A minibinder against a leucine-rich repeat protein from Treponema

A phenylalanine sat midway along a short strand of the target, a leucine-rich repeat domain-containing protein from Treponema sp., with two more phenylalanines in a helical stretch nearby. An 83-residue minibinder was set against this site. All structures and binding effects described here were computed, not measured, and may be mistaken.

Target sequence: ISVLGNEELPVNHLEFIRCPKLEDLEEFPSKFPNLTYLKFDHCKNIKDYSPLAKLKNLEELHIFESAPIADFSFLREMEKLSSVRIFKTKVIASDTTILDEIPAKVELCLTD

Starting binder: QKFHIKDLSLDLDLEEIILAIEEFEIFDPEDPDYYEYIIEDGKIIYLLYDKEDDRYLLFTIYIDENGKIKKIILDFGEEEEEQ

Predicted structure:
Amino acid sequence: ISVLGNEELPVNHLEFIRCPKLEDLEEFPSKFPNLTYLKFDHCKNIKDYSPLAKLKNLEELHIFESAPIADFSFLREMEKLSSVRIFKTKVIASDTTILDEIPAKVELCLTD
Amino acid sequence: QKFHIKDLSLDLDLEEIILAIEEFEIFDPEDPDYYEYIIEDGKIIYLLYDKEDDRYLLFTIYIDENGKIKKIILDFGEEEEEQ
Repeated sequence: ISVLGNEELPVNHLEFIRCPKLEDLEEFPSKFPNLTYLKFDHCKNIKDYSPLAKLKNLEELHIFESAPIADFSFLREMEKLSSVRIFKTKVIASDTTILDEIPAKVELCLTD
Repeated sequence: QKFHIKDLSLDLDLEEIILAIEEFEIFDPEDPDYYEYIIEDGKIIYLLYDKEDDRYLLFTIYIDENGKIKKIILDFGEEEEEQ
């Protein structure tokens, strides 16, 4: 019964703009399994990006002026990811070596 | 621009769209305050009022030529407070 909810949204492209109430991403993989493009813009209260690791079809991830990124390890599991853009978003992760190791093109612009 | 839509090809997916909005807790499904929608070539634009935050949500749904939902943009529209 709950399985039907996982396949009701065949959306490929999803953008959240100015969404302060968006905090928890745990349900994204089950609700949007077919996403190829995901963008957060001015989403200042996202608590943890790690649930995005389960978006196995994601090709483009854009994080613009959004909640700080504390850990990049979720990117390692995203095998179809080809482009990551992180603009005007604070990076507090202590280990950024994964950005050099993934096949995706990473564009990082941290203007403080 | 505001429409009352009679397009049968779109009505079949409205409950799915509303469920998606409810899953993100943008609205109370038991007490919807206000919404309008507009159909323009290939997209449905909802203007929804978020009672809890006292602001509007612009919810744009792009539908391909086969009637399949491909793209969703959720925008809470607070640019005016910046400047």

The binder's fourth strand, with the loop residue after it (K70 to F76), formed backbone hydrogen bonds to target N12, H13, E15 and I17. Its first helix reached target L9, F28, K31 and F32. Each variant was made from the best design so far, the template, and compared with it.

The variant A20Y/E23A/K71I/I72E scored far below the starting template, and no reliable complex could be modelled. Binder I72 had rested on target V11 and L14, so glutamate brought a charge to a nonpolar patch. E23A also removed a salt bridge to target K31. Either could have contributed, as could the other two mutations.

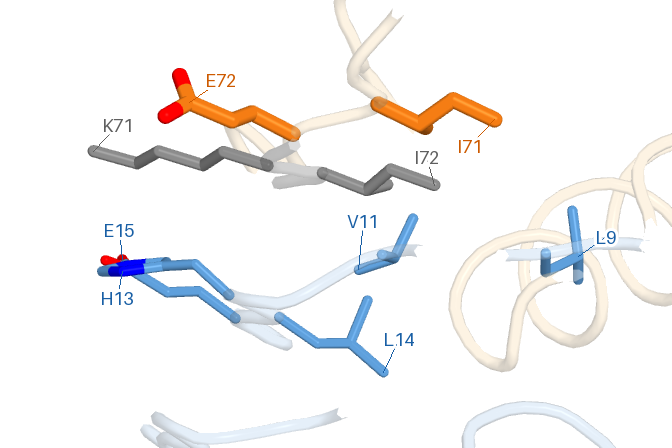
Binder I72E and K71I on the template's pose near target V11, H13 and L14, with old side chains gray, new ones orange and target residues blue. The close-ups each come from a single predicted structure, whose polar contacts are dashed; a bond that most other predictions lack is treated as absent in the text.

For E25L/I69L/D75P/E79D, the predicted effect was strongly negative, again without a dependable binding mode. Binder D75 had lain against target I17 and formed a salt bridge with R18, whereas the other positions made little contact. Proline lacks an amide hydrogen and fits strands poorly, so D75P was a plausible, though unproven, cause.

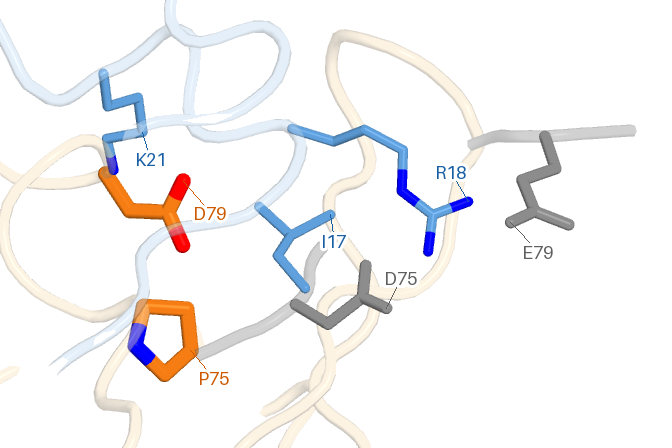
Binder D75P and E79D on the template's pose, with target I17, R18 and K21.

E16K/I21M/I69L/L74V was predicted to strengthen binding and became the template. Binder M21 reached target F16 and F32, where isoleucine had made no lasting contact. L69 settled against target L9 and V11, while its predecessor had only grazed that loop. Binder position 16 shifted from target L9 to E7, an acidic neighbor suited to lysine, and V74 kept the leucine's contacts. The added nonpolar packing probably helped, but no mutation could be credited alone.

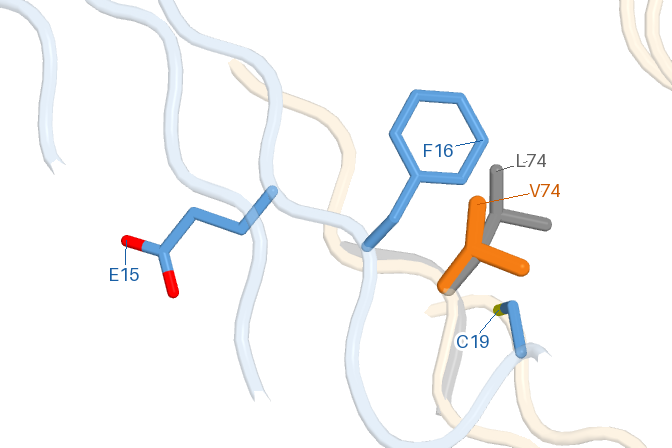
Binder L74V beside target E15, F16 and C19.

D75N scored level with the template and was not kept. Asparagine still lay against target I17 but lost the salt bridge to R18, suggesting that this ion pair contributed little.

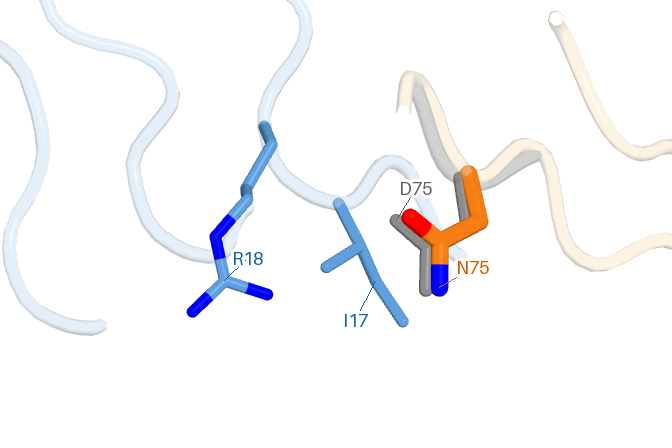
Binder D75N with target I17 and R18.

L69F was predicted to weaken binding. Leucine had fitted against target L9 and V11, whereas phenylalanine merely brushed V11. The flat, rigid ring apparently could not match the fit of the branched chain, despite its greater size.

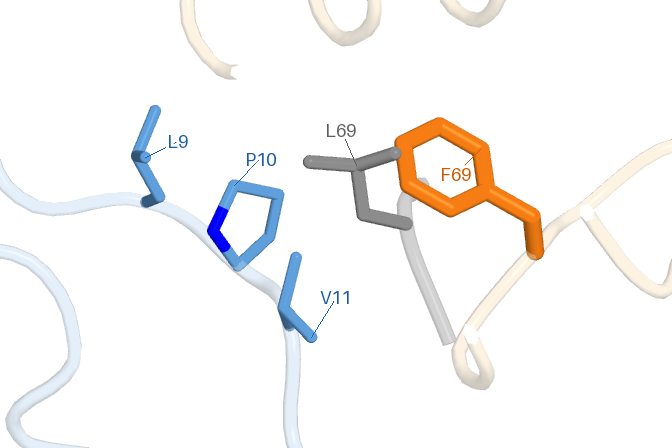
Binder L69F next to target L9, P10 and V11.

With K70L, predicted binding was essentially unchanged, and lysine stayed. Both residues hydrogen-bonded to target N12 and H13 through the backbone, which would explain why the side chain mattered little.

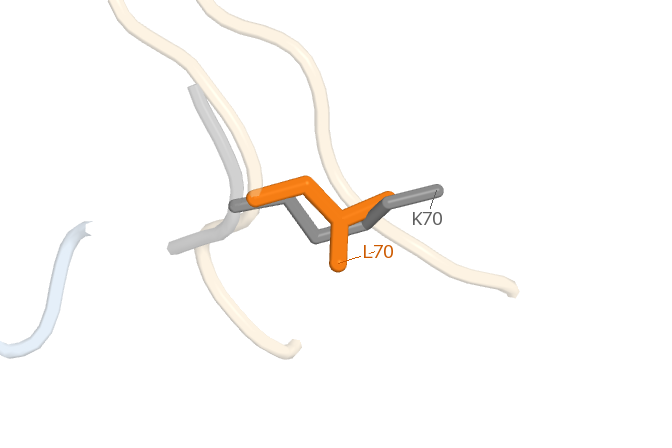
A close view of binder K70L.

I72R scored far below the template and gave no credible complex. Isoleucine had covered target V11 and L14 while its backbone paired with H13 and E15. A long, charged side chain probably could not occupy that nonpolar spot without disturbing the strand pairing.

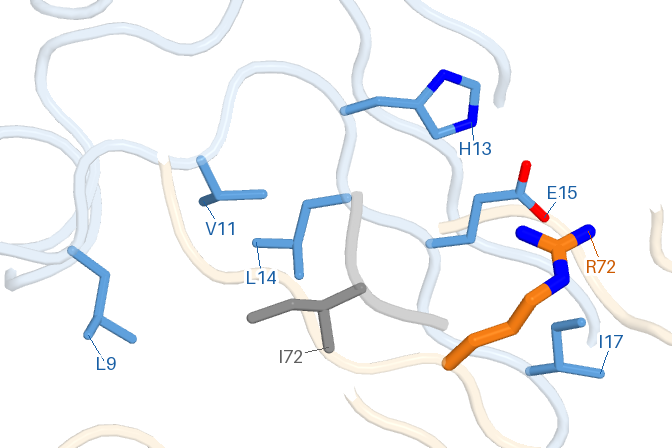
Binder I72R on the template's pose, among target V11, H13, L14 and E15.

The predicted effect of K16R/F24H/D75V was also sharply negative, and the binder's placement became uncertain. Binder F24 had been lodged among target E27, F28, K31 and F32, and the smaller, more polar histidine may have served those aromatic neighbors poorly. However, the residues contacting target E7, I17 and R18 changed too, so the cause was not isolated.

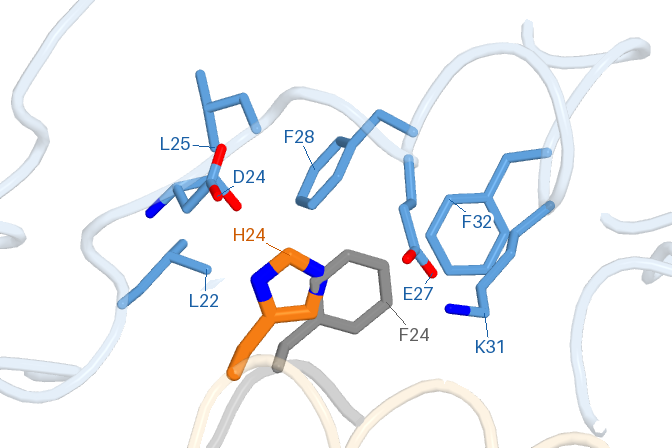
Binder F24H with target L22, E27, F28, K31 and F32.

E25K made no appreciable difference to predicted binding and was set aside. Either residue at binder position 25 only skimmed target K21, probably too loosely for the charge reversal to register.

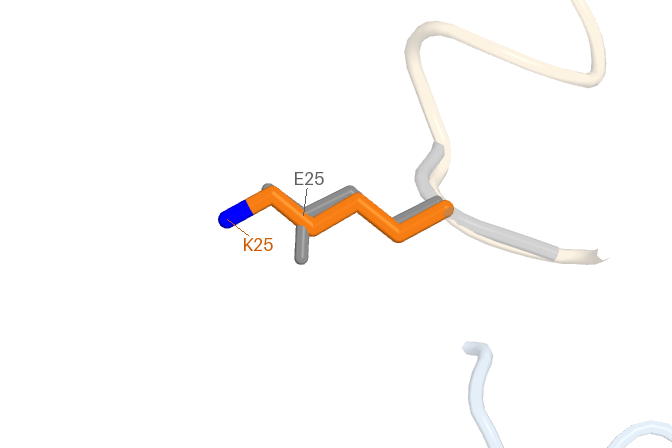
A close view of binder K25 and the glutamate it replaced.

I72K was predicted to weaken binding severely, leaving no trustworthy pose. Like arginine, lysine put a charge where isoleucine had met target V11 and L14. Together with the earlier glutamate variant, this suggested that the patch rejected charge of either sign.

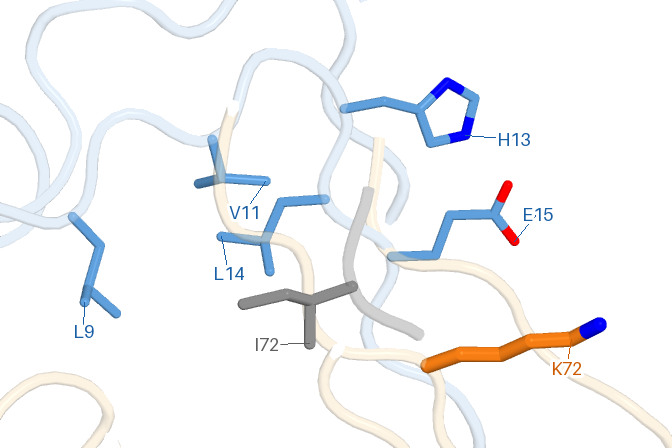
Binder I72K on the template's pose, near target V11, L14 and E15.

E25L/Y49F/F76E scored above the template and replaced it. Binder L25 now lay against target F16 and C19, a nonpolar contact that glutamate had not made. E76 preserved the backbone bond to target I17 and the contact with C19, and position 49 stayed clear of the target. Elsewhere, binder R55 met target K21, and binder I26 left target F16. The leucine offered a possible explanation but was not tested alone. E25L and I69L had now both appeared in improved designs, adding to the suspicion of D75P in the earlier variant that carried them.

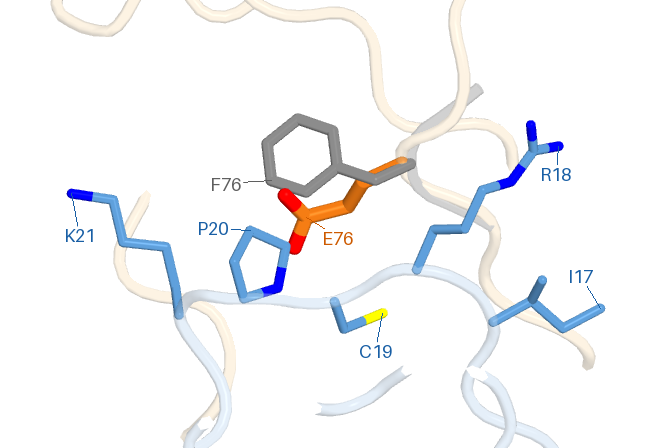
Binder F76E alongside target I17, R18, C19 and K21.

V74L, a return to the starting residue, had a neutral predicted effect, so valine remained. Both residues touched target F16 and kept the backbone bonds to E15 and I17. Nearby contacts were reshuffled with no net benefit: binder F24 gained target F16, for example, while binder L25 lost F16 and C19.

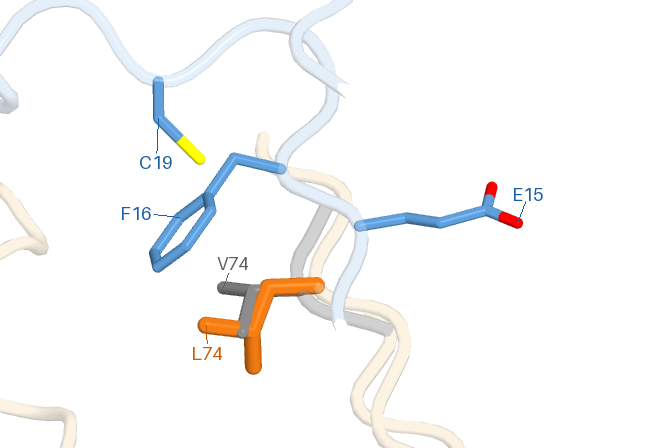
Binder V74L with target E15, F16 and C19.

E23R/R55K/V74R/D75E fell far below the template in predicted binding, and no convincing complex emerged. V74R placed a charge against target F16 in the middle of the paired strand. E23R exchanged a salt bridge with target K31 for possible repulsion, although it might have attracted E27. Both were plausible liabilities, inseparable here from the two conservative changes.

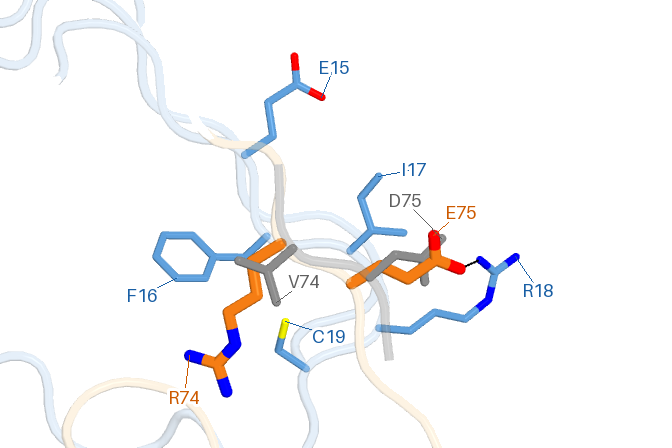
Binder V74R and D75E facing target E15, F16, I17 and R18.

F24Y was predicted to strengthen binding and was carried forward. Phenylalanine had contacted target E27, F28, K31 and F32. Tyrosine retained F28 and K31, traded the others for F16 and L22, and formed a hydrogen bond to K31. Around it, binder A20 gained a backbone hydrogen bond to target K31, M21 reached target L14 and I26 reached target P20, while binder L25 loosened and D53 lost a salt bridge to target K21. An aromatic ring with a polar tip seemed well matched to this nonpolar site bordered by lysine.

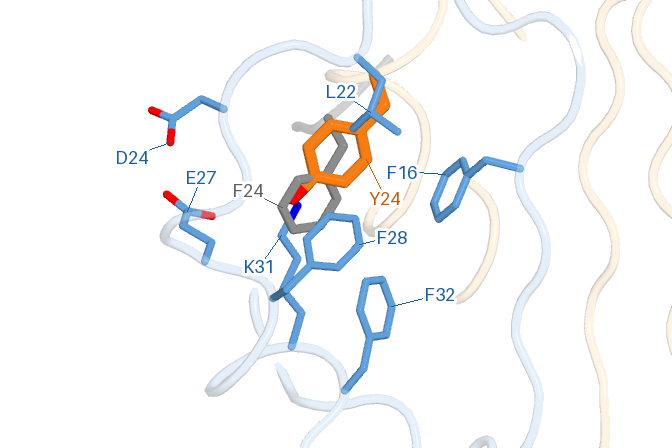
Binder F24Y among target F16, L22, F28, K31 and F32.

The predicted effect of E23D/L25M/V74L was negative. Binder D23 kept the salt bridge to target K31, M25 hardly met the target, and L74 added contacts with target F16 and C19. Binder Y24 picked up target F32 but lost its hydrogen bond to K31. That loss may have mattered, although it could not be traced to one mutation.

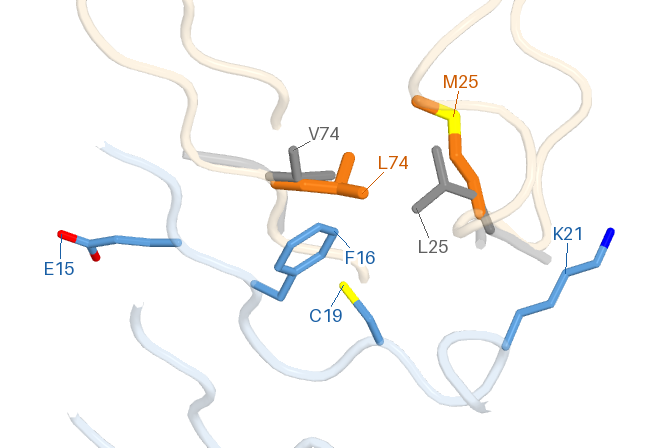
Binder V74L and L25M near target F16, C19 and K21.

Y24L scored far below the template. Leucine touched target F28 and F32 but gave up F16, L22 and K31, including the hydrogen bond. Binder A20 and I26 also lost contacts, and gains at L25 and V74 did not compensate. Hydrophobicity alone was evidently insufficient at this position, which seemed to need the reach of a large ring.

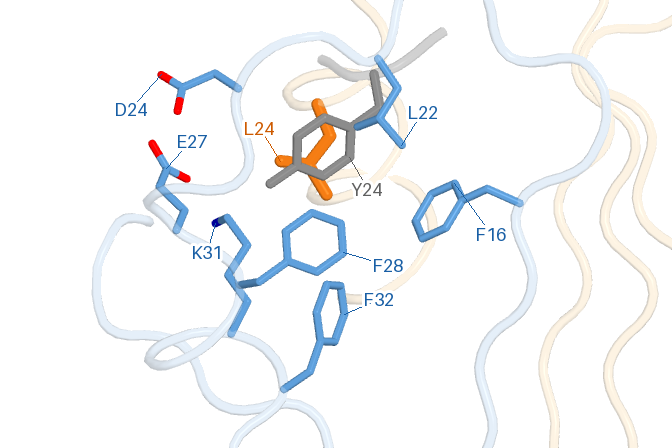
Binder Y24L with target F16, L22, F28, K31 and F32.

The best design overall was therefore the template produced by F24Y, carrying E16K/I21M/F24Y/E25L/Y49F/I69L/L74V/F76E. It scored far above the start, with a confidently predicted interface.

Final binder: QKFHIKDLSLDLDLEKIILAMEEYLIFDPEDPDYYEYIIEDGKIIYLLFDKEDDRYLLFTIYIDENGKLKKIIVDEGEEEEEQ

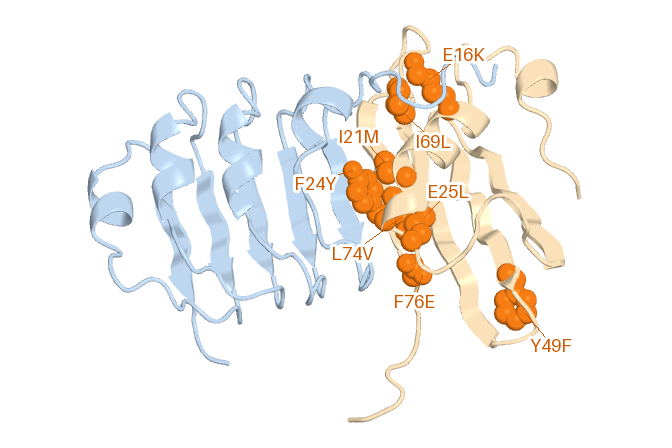
The final complex, with the target pale blue, the binder pale orange and side chains changed from the start as orange spheres.

The predictions favored a binder that paired a strand with target N12 to I17 and covered the adjacent nonpolar surface. Binder positions 24 and 72 gave the clearest evidence. Position 24 did best as tyrosine, lying among target F16, L22 and F28 and hydrogen-bonding to K31, while position 72 favored isoleucine over charged residues against target V11 and L14. Leucine suited position 69 beside target L9 and V11, and either valine or leucine served at 74. Methionine at 21, contacting target L14, F16 and F32, and lysine at 16, near target E7, belonged to the best design but were never tested singly. Binder positions 25 and 70 tolerated changes of charge, and 75 could spare its salt bridge. The changes to avoid were charge at 72, leucine at 24 and phenylalanine at 69, and, on weaker evidence from combined mutations, histidine at 24, arginine at 74 and proline within the pairing strand.